The target is a DinB family protein from Paenibacillus: MSKVLKRFEDFIENVNLINDEILDKSIGAWSVRDVISHLTNWDRYSLDVMVPLMEDGARLPEWVDHDKHNQIAVKKAAEYVNADSLKQDFRDTRLELVKALMNLNPELRFTIGKGKRTYSIDSYTKIFVHHDEHHMKQIQEIM

The starting binder is a nanobody, numbered sequentially along its chain: QVQLQESGGGLVQAGGSLRLSCAASGNIGDLLSMGWYRQAPGKEREFVAAISLFGYQTYADSVKGRFTISRDNAKNTVYLQMNSLKPEDTAVYYCASLEDDYWGQGTQVTVSS

Backbone model:
């Protein structure tokens, strides 16, 4: 397991340690609960859409429309029966995604959309590591 | 390479509004997080707002509730809607691609009292 994939997997514990009592606190237009659902929904997108298409030399599709994708995550955030189910879904989705990424050839390279940047599994994963850390900083400011 | 071009700056009275645009050209599919910074005369450049590839928005405390960042990926454009403008908002505003360190040339915003 690469250092990037380990950081990506280790973020599960950071989410687990979020105090349940702050889940309904606001970070701008979203609650902490919405943010966790948002992270899960982007992990699901990677797992269902992008990872299955990762082959050496592939051109993966354009990123999905983030406004519509995020609206689904906010709706789903309200549907979890409790904090444990919210955190469990994030953990299970992240673990499944990490396992799927680990099963790929680590030397494959691909592009996304119209871009010319060549991605590895690690540089793709790093996008989401930065995304995780950005949101965690915001959550920590209200804890 | 990516080129960033700001527009929409100008002179406005306090309490007024402006909308800044940042058009991206070149290899645009690689722009992950986009943002706005500003620099007033004699001051260091400061963060104003950012929007991630995933649509999450971040704001400096000084502009929260007054400024709104958005992006239109079909037009490869990032916007900064600035409402309730104050004289202290006077600055050159720069568009940036945060992960790739691309910067625009800047657009002047002047807020008169």
């Amino acid at each position: 397991m690469s250092k990037v994939l380990k950081r990506f997997e280790d973020f599960i514990e950071n989410v687990n340690l979020i105090n349940d009592e702050i889940l309904d606190k606001s970070i701008g237009a979203w609650s902490v609960r919405d943010v966790i659902s948002h992270l899960t929904n982007w992990d699901r997108y990677s797992l269902d859409v992008m990872v299955p298409l990762m082959e050496d030399g592939a051109r993966l599709p354009e990123w999905v429309d983030h406004d519509k994708h995020n609206q689904i995550a906010v709706k789903k955030a309200a549907e979890y029966v409790n904090a444990d189910s919210l955190k469990q879904d994030f953990r299970d989705t992240r673990l499944e995604l990490v396992k799927a990424l680990m099963n790929l050839n680590p030397e494959l390279r691909f592009t996304i959309g119209k871009g010319k940047r060549t991605y590895s599994i690690d540089s793709y994963t790093k996008i989401f590591v930065h995304h995780d850390e950005h949101h965690m900083k915001q959550i920590q400011e209200i804890m | 390479q990516v080129q960033l071009q700001e527009s929409g700056g100008g002179l406005v009275q306090a309490g007024g509004s402006l909308r800044l645009s940042c058009a991206a050209s070149g290899n645009i599919g690689d722009l992950l997080s986009m943002g706005w910074y500003r620099q007033a005369p004699g001051k260091e450049r400061e963060f104003v707002a950012a929007i991630s590839l995933f649509g999450y928005q971040t704001y400096a405390d000084s502009v929260k509730g007054r400024f709104t960042i958005s992006r239109d990926n079909a037009k490869n454009t990032v916007y900064l809607q600035m409402n309730s403008l104050k004289p202290e908002d006077t600055a050159v505003y720069y568009c940036a691609s945060l992960e790739d360190d691309y910067w625009g040339q800047g657009t002047q915003v002047t807020v008169s009292s």

Every structure and binding effect described here is a computational prediction, not a measurement.

Under a swap of D to S at position 100 of the binder, the predicted interface becomes neither clearly stronger nor weaker. This CDR3 residue trades a negative charge for a small hydroxyl group, but neither version can be placed reliably on the target, so there are no contacts to compare. The starting design remains the running best.

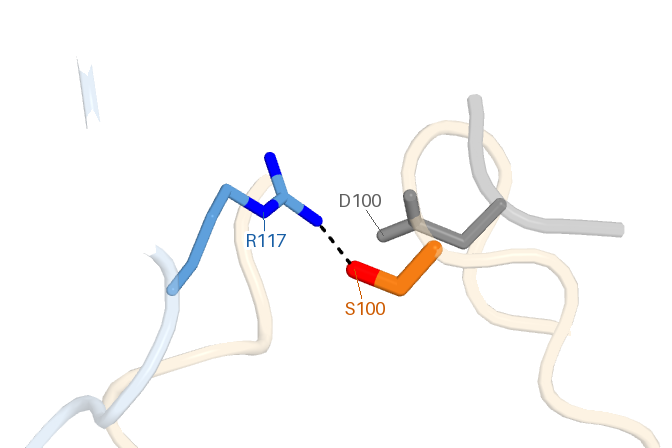
D to S at position 100, with the old side chain in gray, the new one in orange and target R117 in blue. Here and below, any dashes link polar atoms that lie close in one sampled model; the text counts only contacts that most of the models share.

Once T to Y at position 58 is introduced, the modelled interaction weakens. The swap puts a large aromatic ring in CDR2. With the binder's placement uncertain both before and after, contacts cannot explain the decline, and T58 stays.

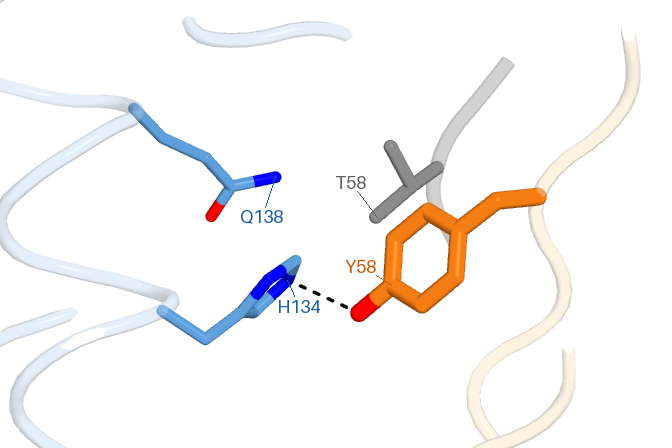
T to Y at position 58, with target H134 and Q138.

When S to Y at position 33 is introduced into the running best, predicted binding improves. The binder now takes up a well-defined position, with Y33 in CDR1 lying against target H134. A tyrosine ring offers a histidine much more surface than serine does, which may help settle the complex. This variant becomes the running best.

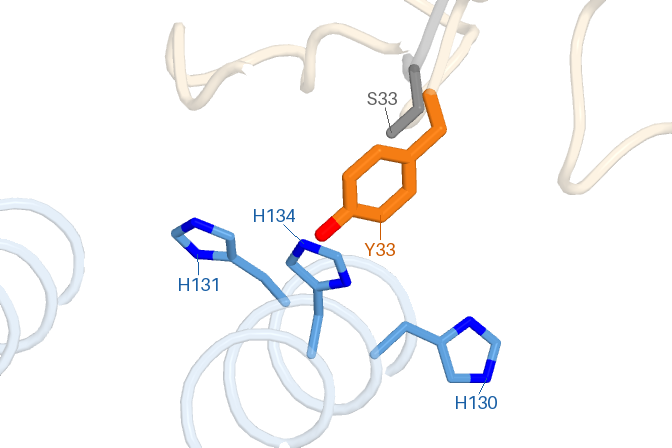
S to Y at position 33, with target H130, H131 and H134.

Under Y to R at position 56, the interface is expected to become weaker. In CDR2, Y56 rests against target W30, H134, H135 and Q138 and hydrogen bonds to Q138. With arginine, the binder no longer docks convincingly. A long, positively charged side chain may be a poor match for this largely aromatic patch, and the swap is dropped.

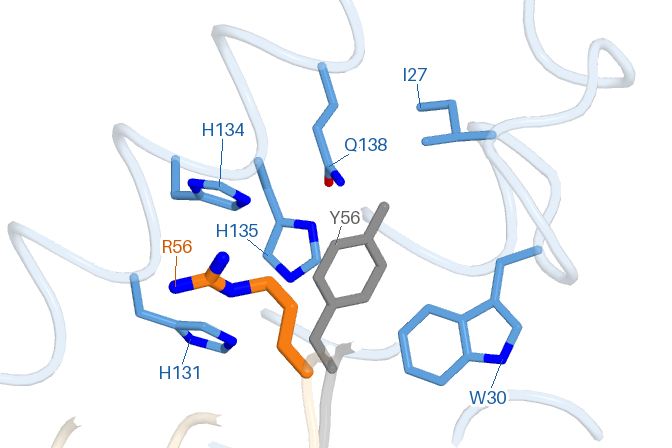
Y to R at position 56, with target W30, H134, H135 and Q138.

Once N to S at position 27 and F to W at position 54 are introduced together, the computed interaction weakens sharply. Beforehand, N27 in CDR1 touches target G115, while F54 in CDR2 nestles among target W42, W63, I127, F128 and H131 and makes a backbone hydrogen bond to N70. The variant has no dependable placement. Tryptophan may be too bulky for that pocket, though the loss cannot be assigned to either swap alone. Neither is kept.

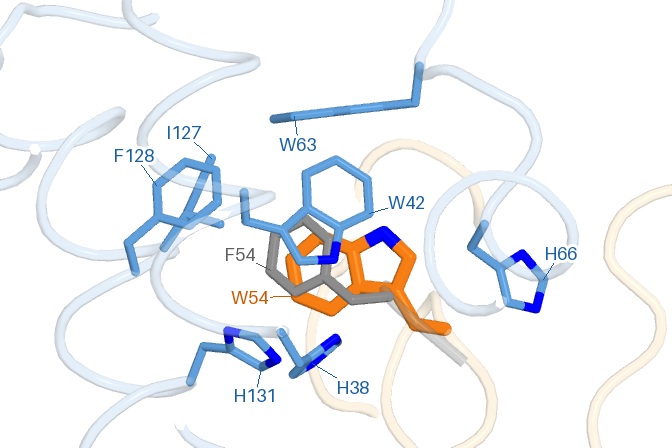
F to W at position 54, with target W42, W63, I127, F128 and H131.

When T to D at position 58 and E to D at position 99 enter the running best, predicted binding declines. Binder T58 only grazes target H134 and Q138, whereas E99 in CDR3 lies against target H130 and hydrogen bonds to it. After the swaps, the binding arrangement is uncertain. The shorter D99 might fall short of H130, or the new charge at position 58 might be unwelcome. Both swaps are set aside.

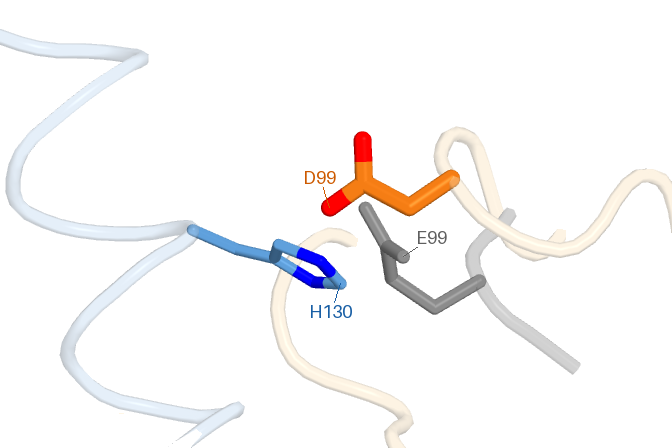
E to D at position 99, with target H130.

Under Y to G at position 56, the modelled interface becomes stronger. Glycine gives up the tyrosine's contacts with target W30, H134, H135 and Q138 and makes no lasting ones of its own, so direct contacts do not explain the gain. Since arginine fares worse here, CDR2 may sit better with less bulk or a freer backbone. G56 joins Y33 in the running best.

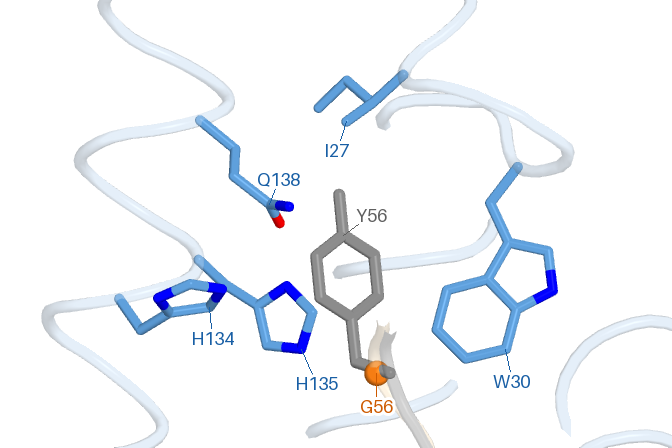
Y to G at position 56, with target W30, H134, H135 and Q138.

Once G to A at position 29 is introduced, the predicted interaction weakens. The backbone of G29 in CDR1 hydrogen bonds to target W63, whereas alanine loses that bond and merely brushes target E62 and W63. The added methyl group probably disturbs the close approach or loop shape that the bond needs. G29 is retained.

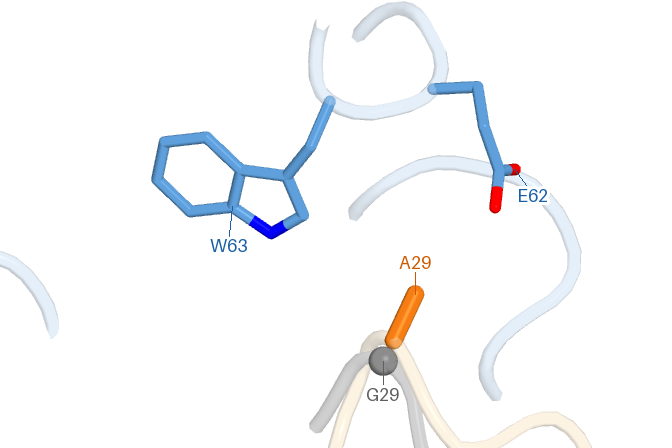
G to A at position 29, with target E62 and W63.

When D to T at position 30 is introduced into the running best, computed binding declines steeply. D30 in CDR1 sits against target R117 and Y119, hydrogen bonding to the backbone of R117 and to Y119. With threonine, no reliable complex emerges. A branched, neutral side chain seems unable to replace a carboxylate that can accept several hydrogen bonds at once. The swap is discarded.

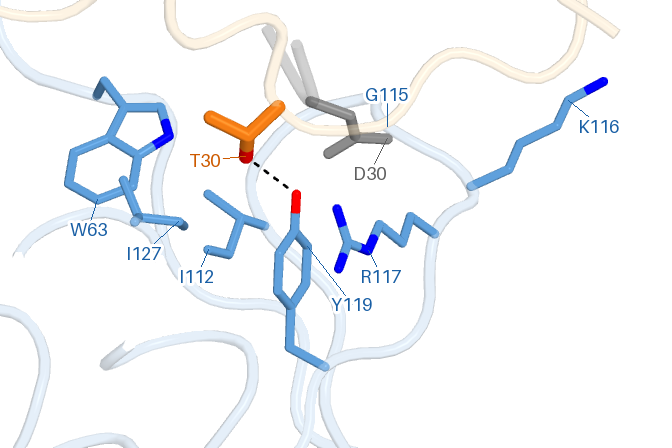
D to T at position 30, with target G115, K116, R117 and Y119.

Under D to S at position 30, the interface is predicted to become much weaker. The bonds to target R117 and Y119 again give way to an uncertain placement. Serine is unbranched, so the shared problem is more likely the missing carboxylate than threonine's shape. D30 stays.

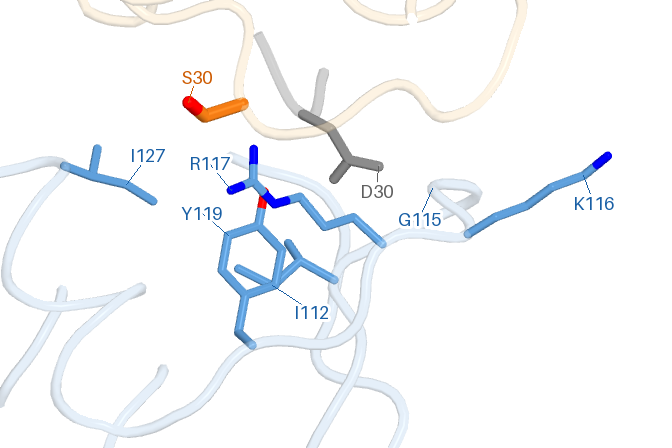
D to S at position 30, with target G115, K116, R117 and Y119.

Once N to Q at position 27 and L to N at position 32 are introduced, the modelled interaction strengthens. Both lie in CDR1. Q27 meets target K114 and G115, just as N27 does in the running best. L32 presses on target I127, while N32 only skims I127 and H130. A polar residue may suit this spot beside a histidine, but the contacts show no obvious gain and this variant does not separate the swaps. Both are carried forward.

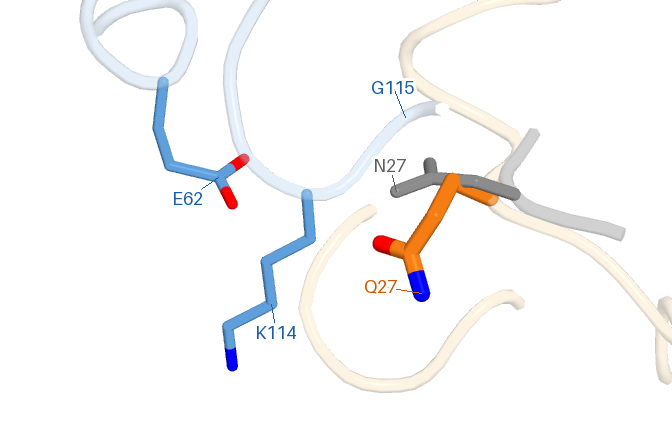
N to Q at position 27, with target E62, K114 and G115.

When I to E at position 51 enters the running best, predicted binding falls sharply. I51 in CDR2 has only glancing contact with target H66, and E51 has no consistent partner on the target. Elsewhere, binder N32 settles against target I127, but Q27 loses target K114 and G115, and G29 loses its bond to target W63. A charge at this normally inward-facing position may disturb the nanobody's loops and shift CDR1. I51 is kept.

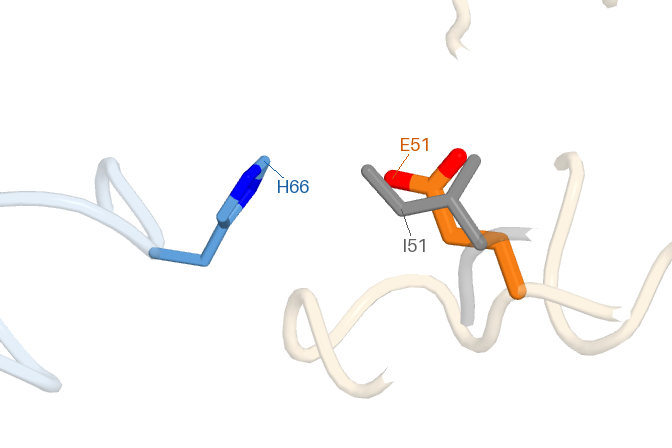
I to E at position 51, with target H66.

Under I to L at position 28, the computed interface becomes stronger. Neither side chain stays in contact with the target, so the contacts offer no explanation. Leucine's different branching could help shape CDR1 from within. This variant becomes the running best.

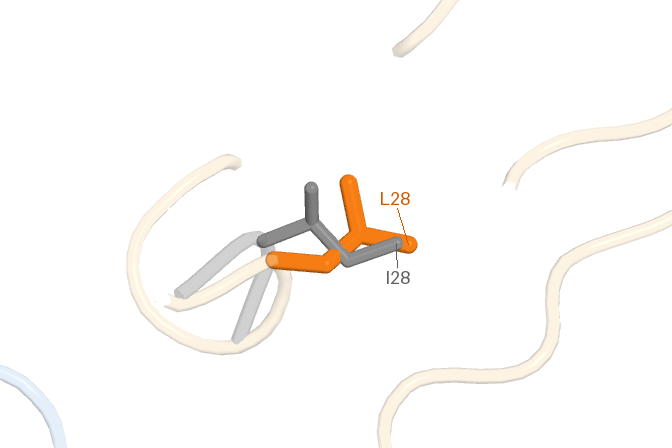
I to L at position 28, with no target residue near enough to draw.

Once Q to N at position 27 is introduced, the predicted interaction persists essentially unaltered. Both amides lie against target K114 and G115, so their difference in length seems to matter little. This hints that N32 supplied the earlier paired gain, although that swap is never tested alone. The running best keeps Q27.

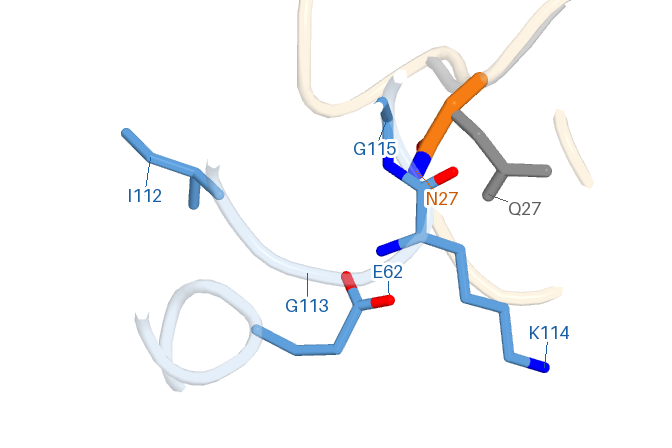
Q to N at position 27, with target E62, K114 and G115.

When L to F at position 53 is introduced into the running best, modelled binding declines greatly. L53 in CDR2 leans on target W63, and with phenylalanine the binder loses its defined position. The larger, rigid ring may crowd W63, which binder G29 and F54 also engage. L53 stays.

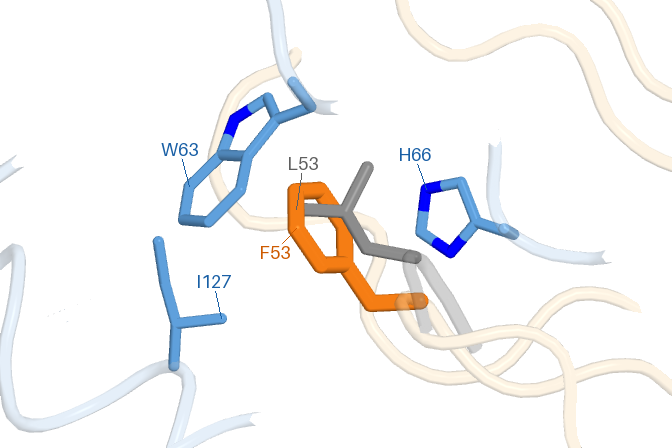
L to F at position 53, with target W63, H66 and I127.

The best design overall carries Q27, L28, N32, Y33 and G56, and is predicted to bind far better than the start, with a confidently modelled interface: QVQLQESGGGLVQAGGSLRLSCAASGQLGDLNYMGWYRQAPGKEREFVAAISLFGGQTYADSVKGRFTISRDNAKNTVYLQMNSLKPEDTAVYYCASLEDDYWGQGTQVTVSS

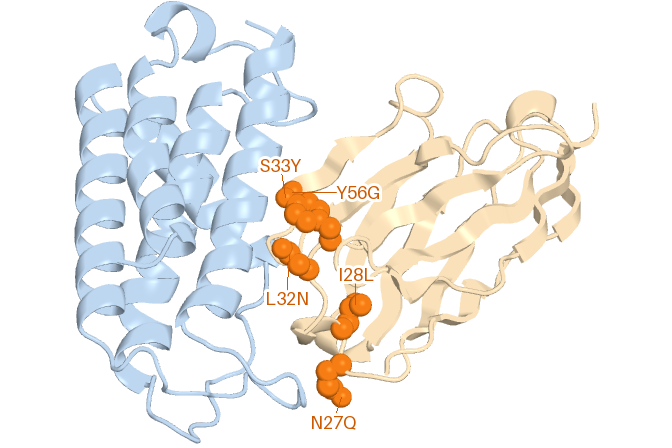
The final complex, with the target in pale blue, the binder in pale orange and side chains that differ from the start as orange spheres.

Against this target, the predictions favor a binder with a closely fitted hydrophobic anchor in CDR2. Binder F54 fills the pocket formed by target W42, W63, I127, F128 and H131, with its backbone bonded to N70, and L53 lies against W63. In CDR1, they favor aspartate at position 30, which hydrogen bonds to target Y119 and the backbone of K116 and R117, and glycine at position 29 for its backbone bond to target W63. Tyrosine at position 33 covers target H130 and H134, while either amide serves at position 27.

Polar residues complete the modelled interface. Binder T58 hydrogen bonds to target H134 and Q138, the backbone of binder Q57 to Q138, and binder E99 to target H130. Binder D100 forms a salt bridge with target R117, and R71 in the nanobody framework rests on target H66. Where direct contact is light or absent, the predictions prefer leucine at 28, isoleucine at 51, glycine at 56 and probably asparagine at 32.

They disfavor a small hydroxyl residue at 30, alanine at 29, a negative charge at 51, phenylalanine at 53, arginine at 56 and tyrosine at 58. S27 with W54, and D58 with D99, are also disfavored in the binder, though only as pairs.